# Fitting a minibinder to adenylate kinase

How can one small protein satisfy a surface that mixes charged arginines, greasy side chains and exposed backbone? Burying a nonpolar patch is favorable, but a polar group that loses its water needs a new partner. That is the problem at this site on adenylate kinase from the Parcubacteria group.

Target sequence: MIKTFILMGLTGSGKGKQAELLSNKTGFPVISTGGRLREIVKVGDAVGKKVAEIMNSGDLVPSWFVQYIFQQALFGIGENDGVIFEGACRMEPEARLFTEVCEWLDRDFRVLYFKVSNATVAERLRKRQKIEDRQDDDPAVFQSRLKNFHEHTVPAVEYFRSINKVIDIDGEPLPDAVFAELWQKISAL

Starting minibinder, 66 residues: QELTEDMTPEERAELIIEQKGVEVVKKMLKNYEKGFEDQTFFYLYGDLVDEDTIAALYELIAELEQ

Structure prediction before any mutation:
């Protein structure tokens, strides 16, 4: 049975809710960049102080440090332990490195890619706002995020697809129906 | 003072800007636009910063920089 999952998808695709549902069903922990950064800062050593300085200034940690976070998680679990990654492999080089590490560990994995139309994501985000015909700024922010996703993250997904690691999940239905498809597809692995 | 679930998005945005300052929040928003919300708002505030709070931040910064 596959016990390592990477959840990928555009913001608003529902992947966070699905990570929660999968974790509740399997008992596998969810490892996220933000959560691990908070844990690292809590240690209070030199690295933790550096991370705190970067994050409290509104900056990003380097990509290689994000990769270190996920490598540390992979090295820290037993061969029969499961794990769910959220926020990993946002760019193709990160996806290739993740694959190399998993291969070195003889740890199989799958990418759960949550597909939703741009119209659905835009509508879900708009419904959370108080005013639907709000301003040019809201559409520009969404378009910027969409551009970055297609420019950087879609190539990572296509790399994983080229090595037969992607499971496409229809993200359009309500969360329980999305999870039913997800579970049916991974239960056969 | 900490953000709470009872605050409106506008109240949260005001508190965030008060605590971090306009320039730090602008950097966080630039990184949010690049898709790094998990290293920006989620790191500091978890689920308390939703899309409505993000919209309020943009509006308030625009007002402050007039």
């Amino acid at each position: 049975m596959i016990k390592t999952f990477i959840l990928m998808g555009l913001t608003g695709s529902g992947k966070g809710k699905q990570a929660e549902l999968l974790s509740n069903k399997t008992g596998f922990p969810v490892i996220s960049t933000g959560g691990r950064l908070r844990e690292i800062v809590k240690v209070g050593d030199a690295v933790g102080k550096k991370v705190a300085e970067i994050m409290n200034s509104g900056d990003l940690v380097p990509s290689w440090f994000v990769q270190y976070i996920f490598q540390q998680a992979l090295f820290g679990i037993g061969e029969n332990d499961g794990v769910i990654f959220e926020g990993a492999c946002r760019m193709e080089p990160e996806a290739r490195l993740f694959t190399e590490v998993c291969e070195w560990l003889d740890r199989d994995f799958r990418v759960l890619y949550f597909k939703v139309s741009n119209a659905t994501v835009a509508e879900r985000l708009r419904k959370r706002q108080k005013i639907e015909d709000r301003q040019d700024d809201d559409p520009a922010v969404f378009q910027s995020r969409l551009k970055n996703f297609h420019e950087h993250t879609v190539p990572a997904v296509e790399y994983f697809r080229s090595i037969n690691k992607v499971i496409d999940i229809d993200g359009e239905p309500l969360p329980d129906a999305v999870f039913a498809e997800l579970w049916q597809k991974i239960s056969a692995l | 003072q900490e953000l709470t679930e009872d605050m409106t998005p506008e109240e949260r945005a005001e508190l965030i800007i008060e605590q971090k300052g306009v320039e730090v929040v602008k950097k966080m928003l630039k990184n949010y636009e690049k898709g790094f919300e998990d290293q920006t708002f989620f790191y500091l505030y978890g689920d308390l910063v939703d899309e409505d709070t993000i919209a309020a931040l943009y509006e308030l910064i625009a007002e402050l920089e007039q």

All structures and binding changes here come from computation, not experiment. Each round mutates the current lead, initially the starting design. Target residues are always labelled as such; all others belong to the binder.

## Round 1: E10→L

E10, in helix 1, has no consistent contact with the target. True or false: E10→L changes binding very little.

Prediction: True, so the lead stays.

Leucine finds no lasting partner either, probably leaving its greasier side chain nothing to gain.

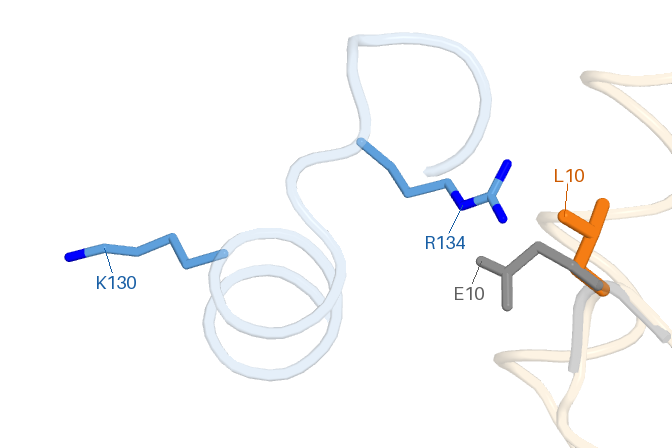
E10→L near target K130 and R134, with the old side chain gray, the new one orange and target residues blue. These views use one predicted model apiece and draw its polar contacts as dashes; the text counts only contacts that most of the models share.

## Round 2: K20→R/F36→Y/E37→D

K20 grazes target N56, and loop residue F36 rests on target L60 and R90. E37, in helix 3, hydrogen-bonds to target T11 and salt-bridges target R145. Would this variant bind more weakly or more strongly?

Prediction: More strongly, most likely. All three mutations carry forward.

R20 and Y36 keep their predecessors' contacts, while D37 holds the salt bridge but lacks the bond to target T11 here. The contacts do not explain the gain, and no single mutation can claim it.

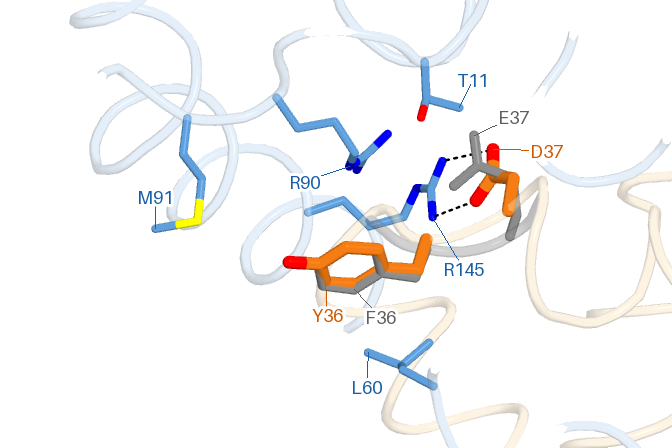
F36→Y/E37→D with target T11, L60, R90 and R145.

## Round 3: E33→G/D37→Q/D38→E

E33, in helix 2, touches target V141 and hydrogen-bonds through its backbone to target S144 and R145. D37 pairs with target R145, and D38 bonds to the backbone of target T33. Is this combination harmful or helpful?

Prediction: Harmful.

No reliable binding mode emerges. Glycine may loosen the helix, glutamine removes a charge and glutamate lengthens a side chain; any could be responsible.

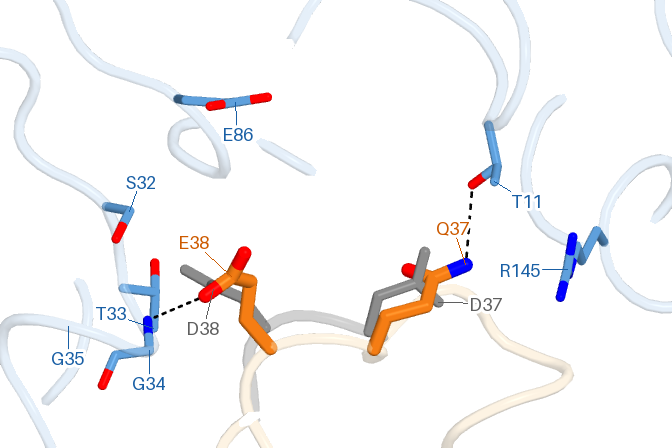
D37→Q/D38→E with target T11, T33 and R145.

## Round 4: G35→Y

G35, in the loop between helices 2 and 3, hydrogen-bonds through its backbone to target R90. Would one anticipate G35→Y to bind less well than the current lead?

Prediction: Yes, weaker binding is anticipated.

The binder's placement becomes uncertain. The turn may need glycine's flexibility or lack room for a ring.

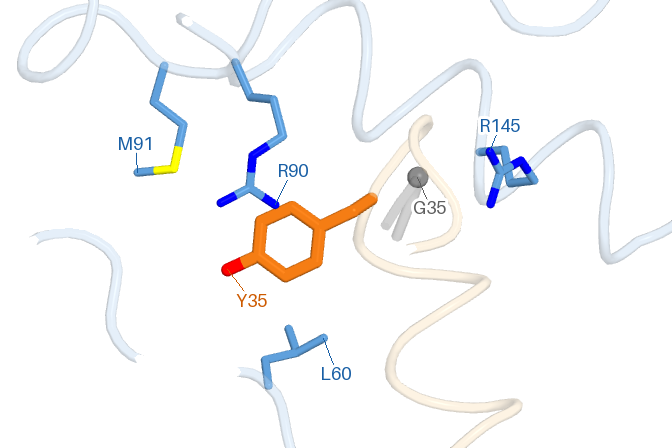
G35→Y with target L60, R90, M91 and R145.

## Round 5: E10→L/Y32→E/Y36→P

E10 just brushes target I131 in this model. Y32, in helix 2, lies against target V141 and R145, and Y36 against target L60 and R90. Would ordering this variant give a better binder?

Prediction: No, a much worse one.

The complex cannot be modelled with confidence. Since E10→L alone is neutral, suspicion falls on replacing the two aromatic rings, though their effects cannot be separated.

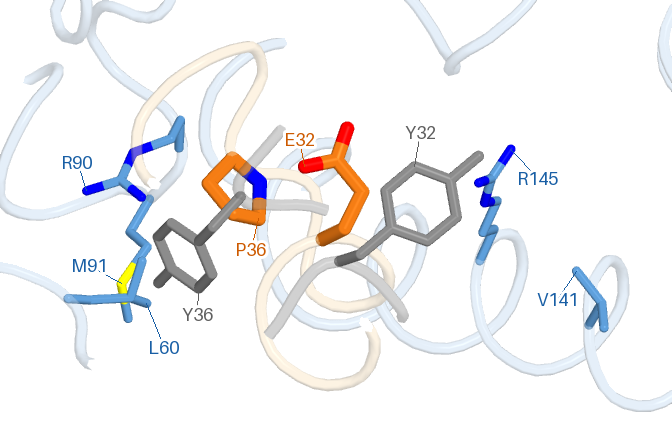
Y32→E/Y36→P with target L60, R90, V141 and R145.

## Round 6: Y58→M

Y58, in helix 4, leans on target V141. Is Y58→M an upgrade or a downgrade?

Prediction: Neither; a sideways move, and Y58 stays.

Methionine covers the same valine, and E33 picks up contact with target S144. Nonpolar bulk seems sufficient here, even without a ring.

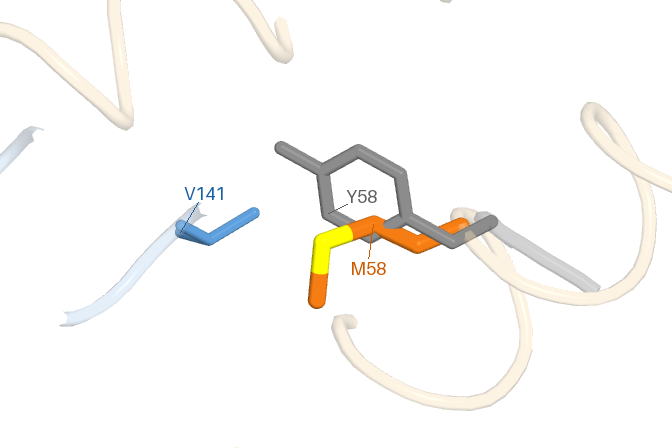
Y58→M with target V141.

## Round 7: Y58→K

Y58 again starts against target V141. True or false: Y58→K changes binding very little.

Prediction: False; binding deteriorates.

Lysine still reaches the valine. Because methionine is tolerated, the likely cost is a positive charge beside a hydrophobic patch in an arginine-rich site.

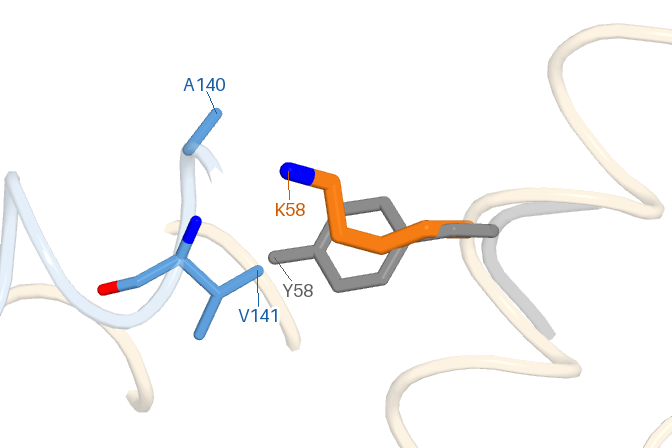
Y58→K with target A140 and V141.

## Round 8: F42→G

F42, in helix 3, hydrogen-bonds through its backbone to target R38. Would F42→G bind more weakly or more strongly?

Prediction: More strongly, most likely. G42 joins the lead.

The backbone bond survives, while E33 loses its bond to target R145 and K34 its contact with target N148. These changes do not explain the gain; perhaps removing a ring with no steady target contact relieves crowding.

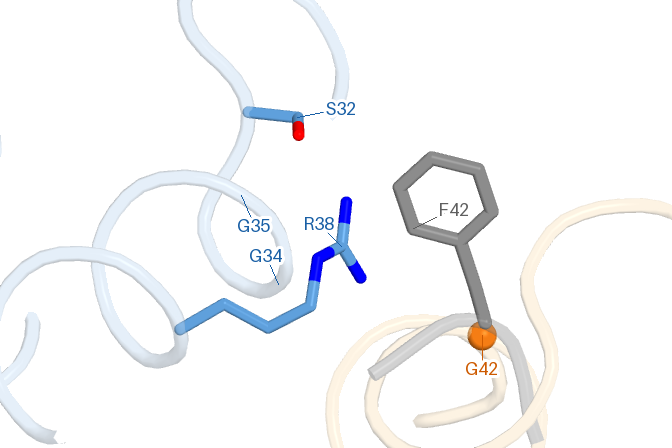
F42→G with target G34, G35 and R38.

## Round 9: D38→N

In the current lead, D38 of helix 3 salt-bridges target R90. Is D38→N harmful or helpful?

Prediction: Harmful.

Asparagine bonds to the backbone of target G34 instead, and K34 regains target N148. With the shape nearly unchanged, the lost charge is the probable cause.

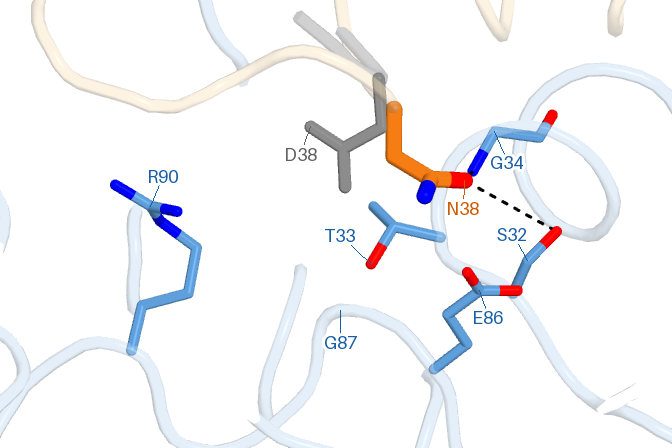
D38→N with target T33, G34 and R90.

## Round 10: G35→P

G35 still offers its backbone to target R90. Would one anticipate G35→P to bind less well?

Prediction: Yes, far weaker binding is anticipated.

Proline keeps that bond and packs against target R90 and H152. Among other shifts, Y36 slips from target R90 to target M91, and K27 loses its bond to target S57. Taken with the tyrosine result, this suggests that the turn needs glycine's small size or freedom, which added contacts cannot replace.

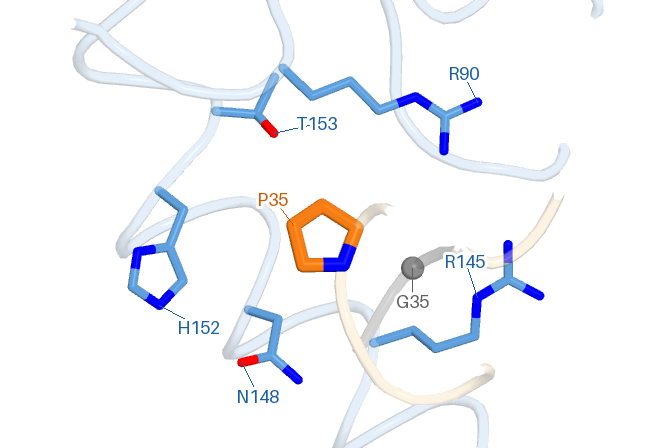
G35→P with target R90, N148 and H152.

## Round 11: A56→E

A56, in helix 4, makes no regular target contact. Would ordering A56→E give a better binder?

Prediction: No, an equivalent one, so A56 remains.

Glutamate also goes unpartnered, presumably too far from the target for its charge to matter.

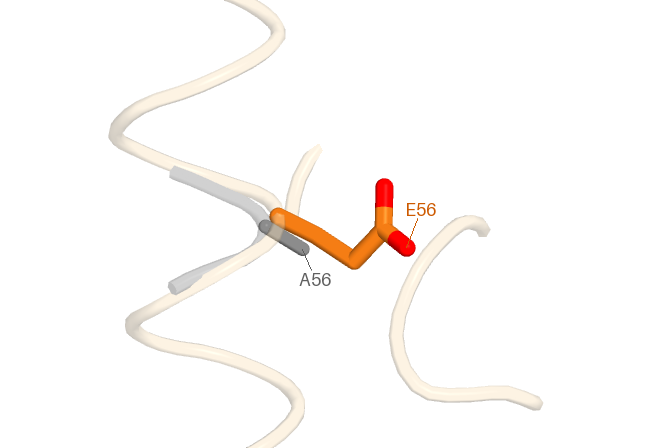
A56→E, with no target residue close enough to draw.

## Round 12: K27→R/N31→W/D37→M

In helix 2, K27 salt-bridges target D59 and bonds to the backbone of target S57. N31 bonds to that of target G58 and touches target L60. D37 pairs with target R145. Is this variant an upgrade or a downgrade?

Prediction: A large downgrade.

R27 keeps the backbone bond but loses the salt bridge, W31 bonds to target D59 instead of target G58, and M37 disengages. Q39 also loses its bond to target V61. New hydrogen bonds from Y32 and D38 apparently cannot offset these losses, though no one mutation can be blamed.

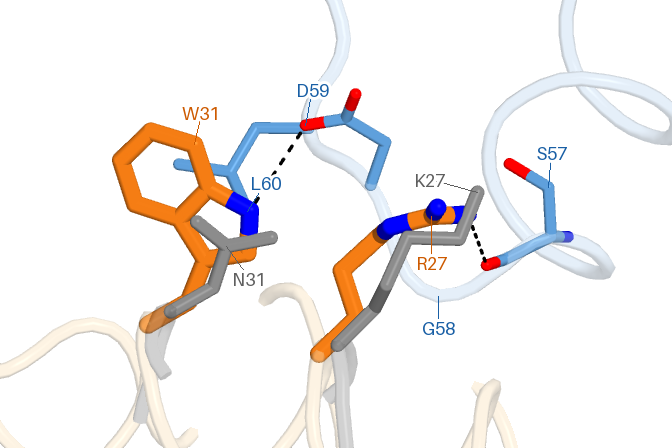
K27→R/N31→W with target S57, G58, D59 and L60.

## Round 13: K27→V/Y32→L/Y36→R

K27 holds target S57 and D59, Y32 covers target V141 and R145, and Y36 covers target L60 and R90. True or false: this combination changes binding very little.

Prediction: False; binding deteriorates sharply.

No dependable arrangement is found. Valine cannot form a salt bridge, leucine lacks a flat face, and arginine may repel target R90; all are plausible contributors.

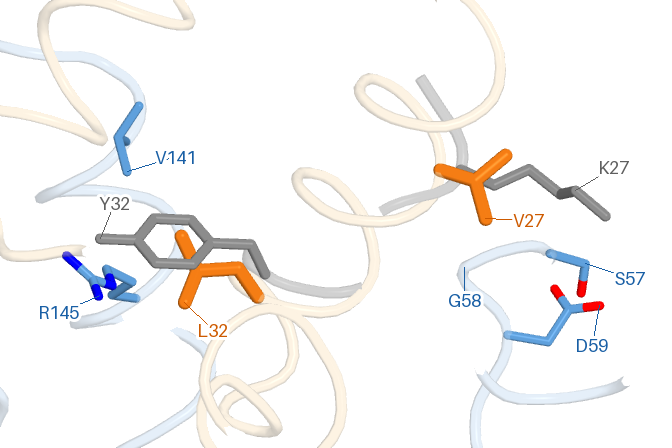
K27→V/Y32→L with target S57, D59, V141 and R145.

## Round 14: T53→V

T53, in helix 4, has no stable target contact. Would T53→V bind more weakly or more strongly?

Prediction: Probably neither; roughly equal, and T53 is kept.

The similarly shaped valine also stays off the interface. Elsewhere, E59 gains a salt bridge to target R134 and K27 loses its bond to target S57, with little apparent net effect.

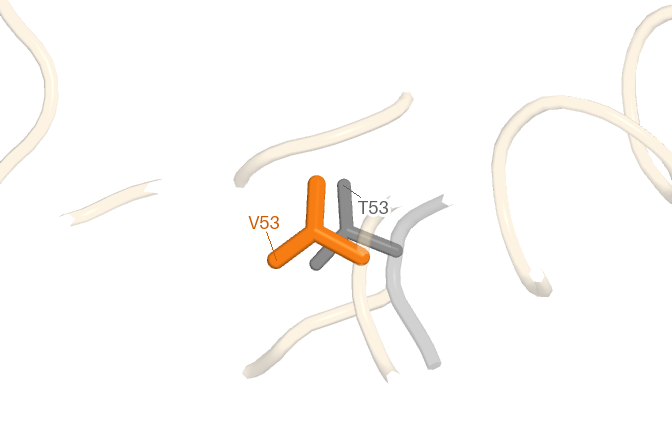
T53→V, with no target residue close enough to draw.

## Round 15: N31→D/D37→N/Q39→F

N31 bonds to the backbone of target G58, and D37 pairs with target R145. Q39, in helix 3, nestles among target T33, L37 and L60 and bonds to the backbone of target V61. Is this combination harmful or helpful?

Prediction: Very harmful.

The model gives no trustworthy complex. D31 may repel target D59, N37 has no charge, and phenylalanine lacks glutamine's hydrogen-bonding amide. Their individual costs are unknown.

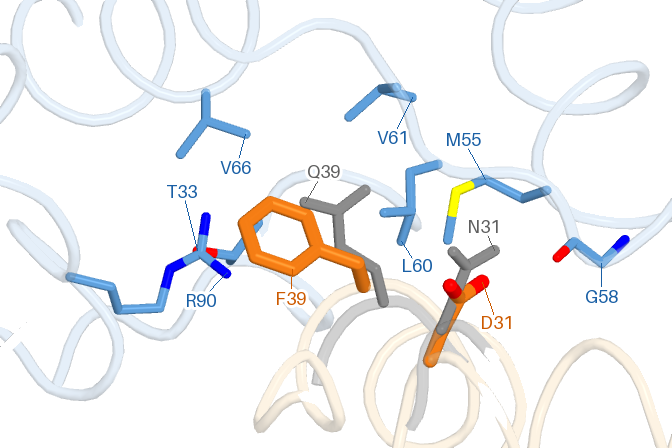
N31→D/Q39→F with target T33, G58, L60 and V61.

## Round 16: L44→H

L44, in helix 3, only skims target N56. Would one anticipate L44→H to bind less well?

Prediction: No; one would anticipate far better binding. H44 joins the lead.

Histidine packs against target M55 and hydrogen-bonds to its backbone, while K34 regains target N148. A polar ring can do both jobs at once, which probably explains its advantage over leucine.

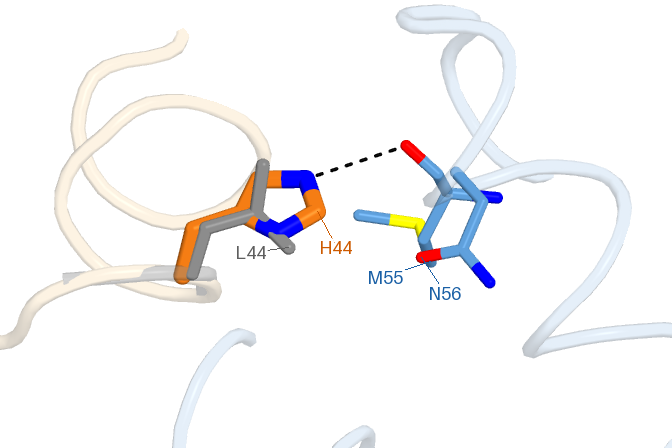
L44→H with target M55 and N56.

## Round 17: E51→T

E51, in helix 4, lies against target L125 and R128. Would ordering E51→T give a better binder?

Prediction: No, an equivalent one, so E51 stays.

Threonine keeps target L125 and trades target R128 for target Q129, which D52 also touches. The charge here seems dispensable.

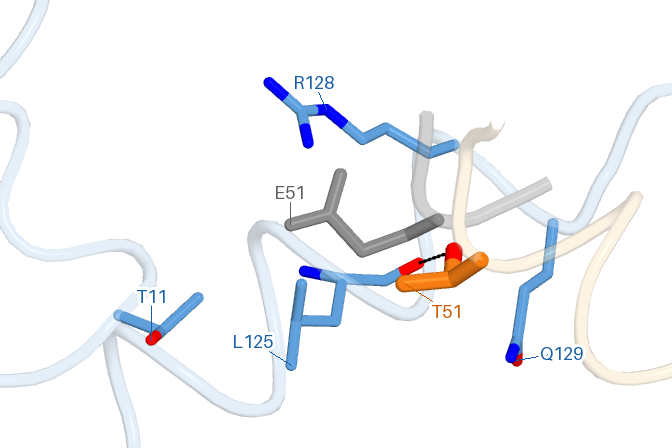
E51→T with target L125, R128 and Q129.

## What this target wants

The best design, from round 16, carries K20→R/F36→Y/E37→D/F42→G/L44→H. It has a confidently modelled interface and is predicted to bind far better than the start.

Final sequence: QELTEDMTPEERAELIIEQRGVEVVKKMLKNYEKGYDDQTFGYHYGDLVDEDTIAALYELIAELEQ

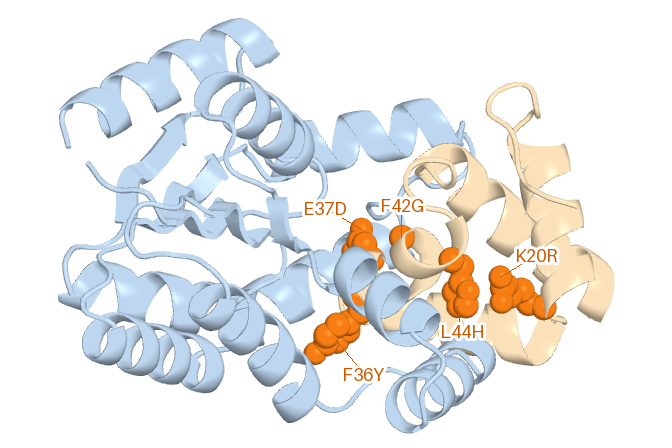
The final complex, with the target pale blue, the binder pale orange and side chains that differ from the start as orange spheres.

The predictions favor an interface carried by helices 2 and 3 and their connecting loop. Single mutations support glycine at binder positions 35 and 42, a negative charge at 38, and histidine at 44 against target M55. D38's salt bridge to target R90 is missing from the final model, however, so its exact partner is uncertain. Position 58 suits an uncharged, largely nonpolar side chain over target V141.

Combined mutations suggest, less firmly, keeping aromatic rings at 32 and 36 against target R145 and R90, an acid at 37 for target R145, and lysine at 27 for target D59. They also favor amides at 31 and 39 for the target's exposed backbone.

The predictions argue against tyrosine or proline at 35, neutralizing 38, lysine at 58, and replacing several central contacts at once. The mutations tried at 10, 51, 53 and 56 make little predicted difference.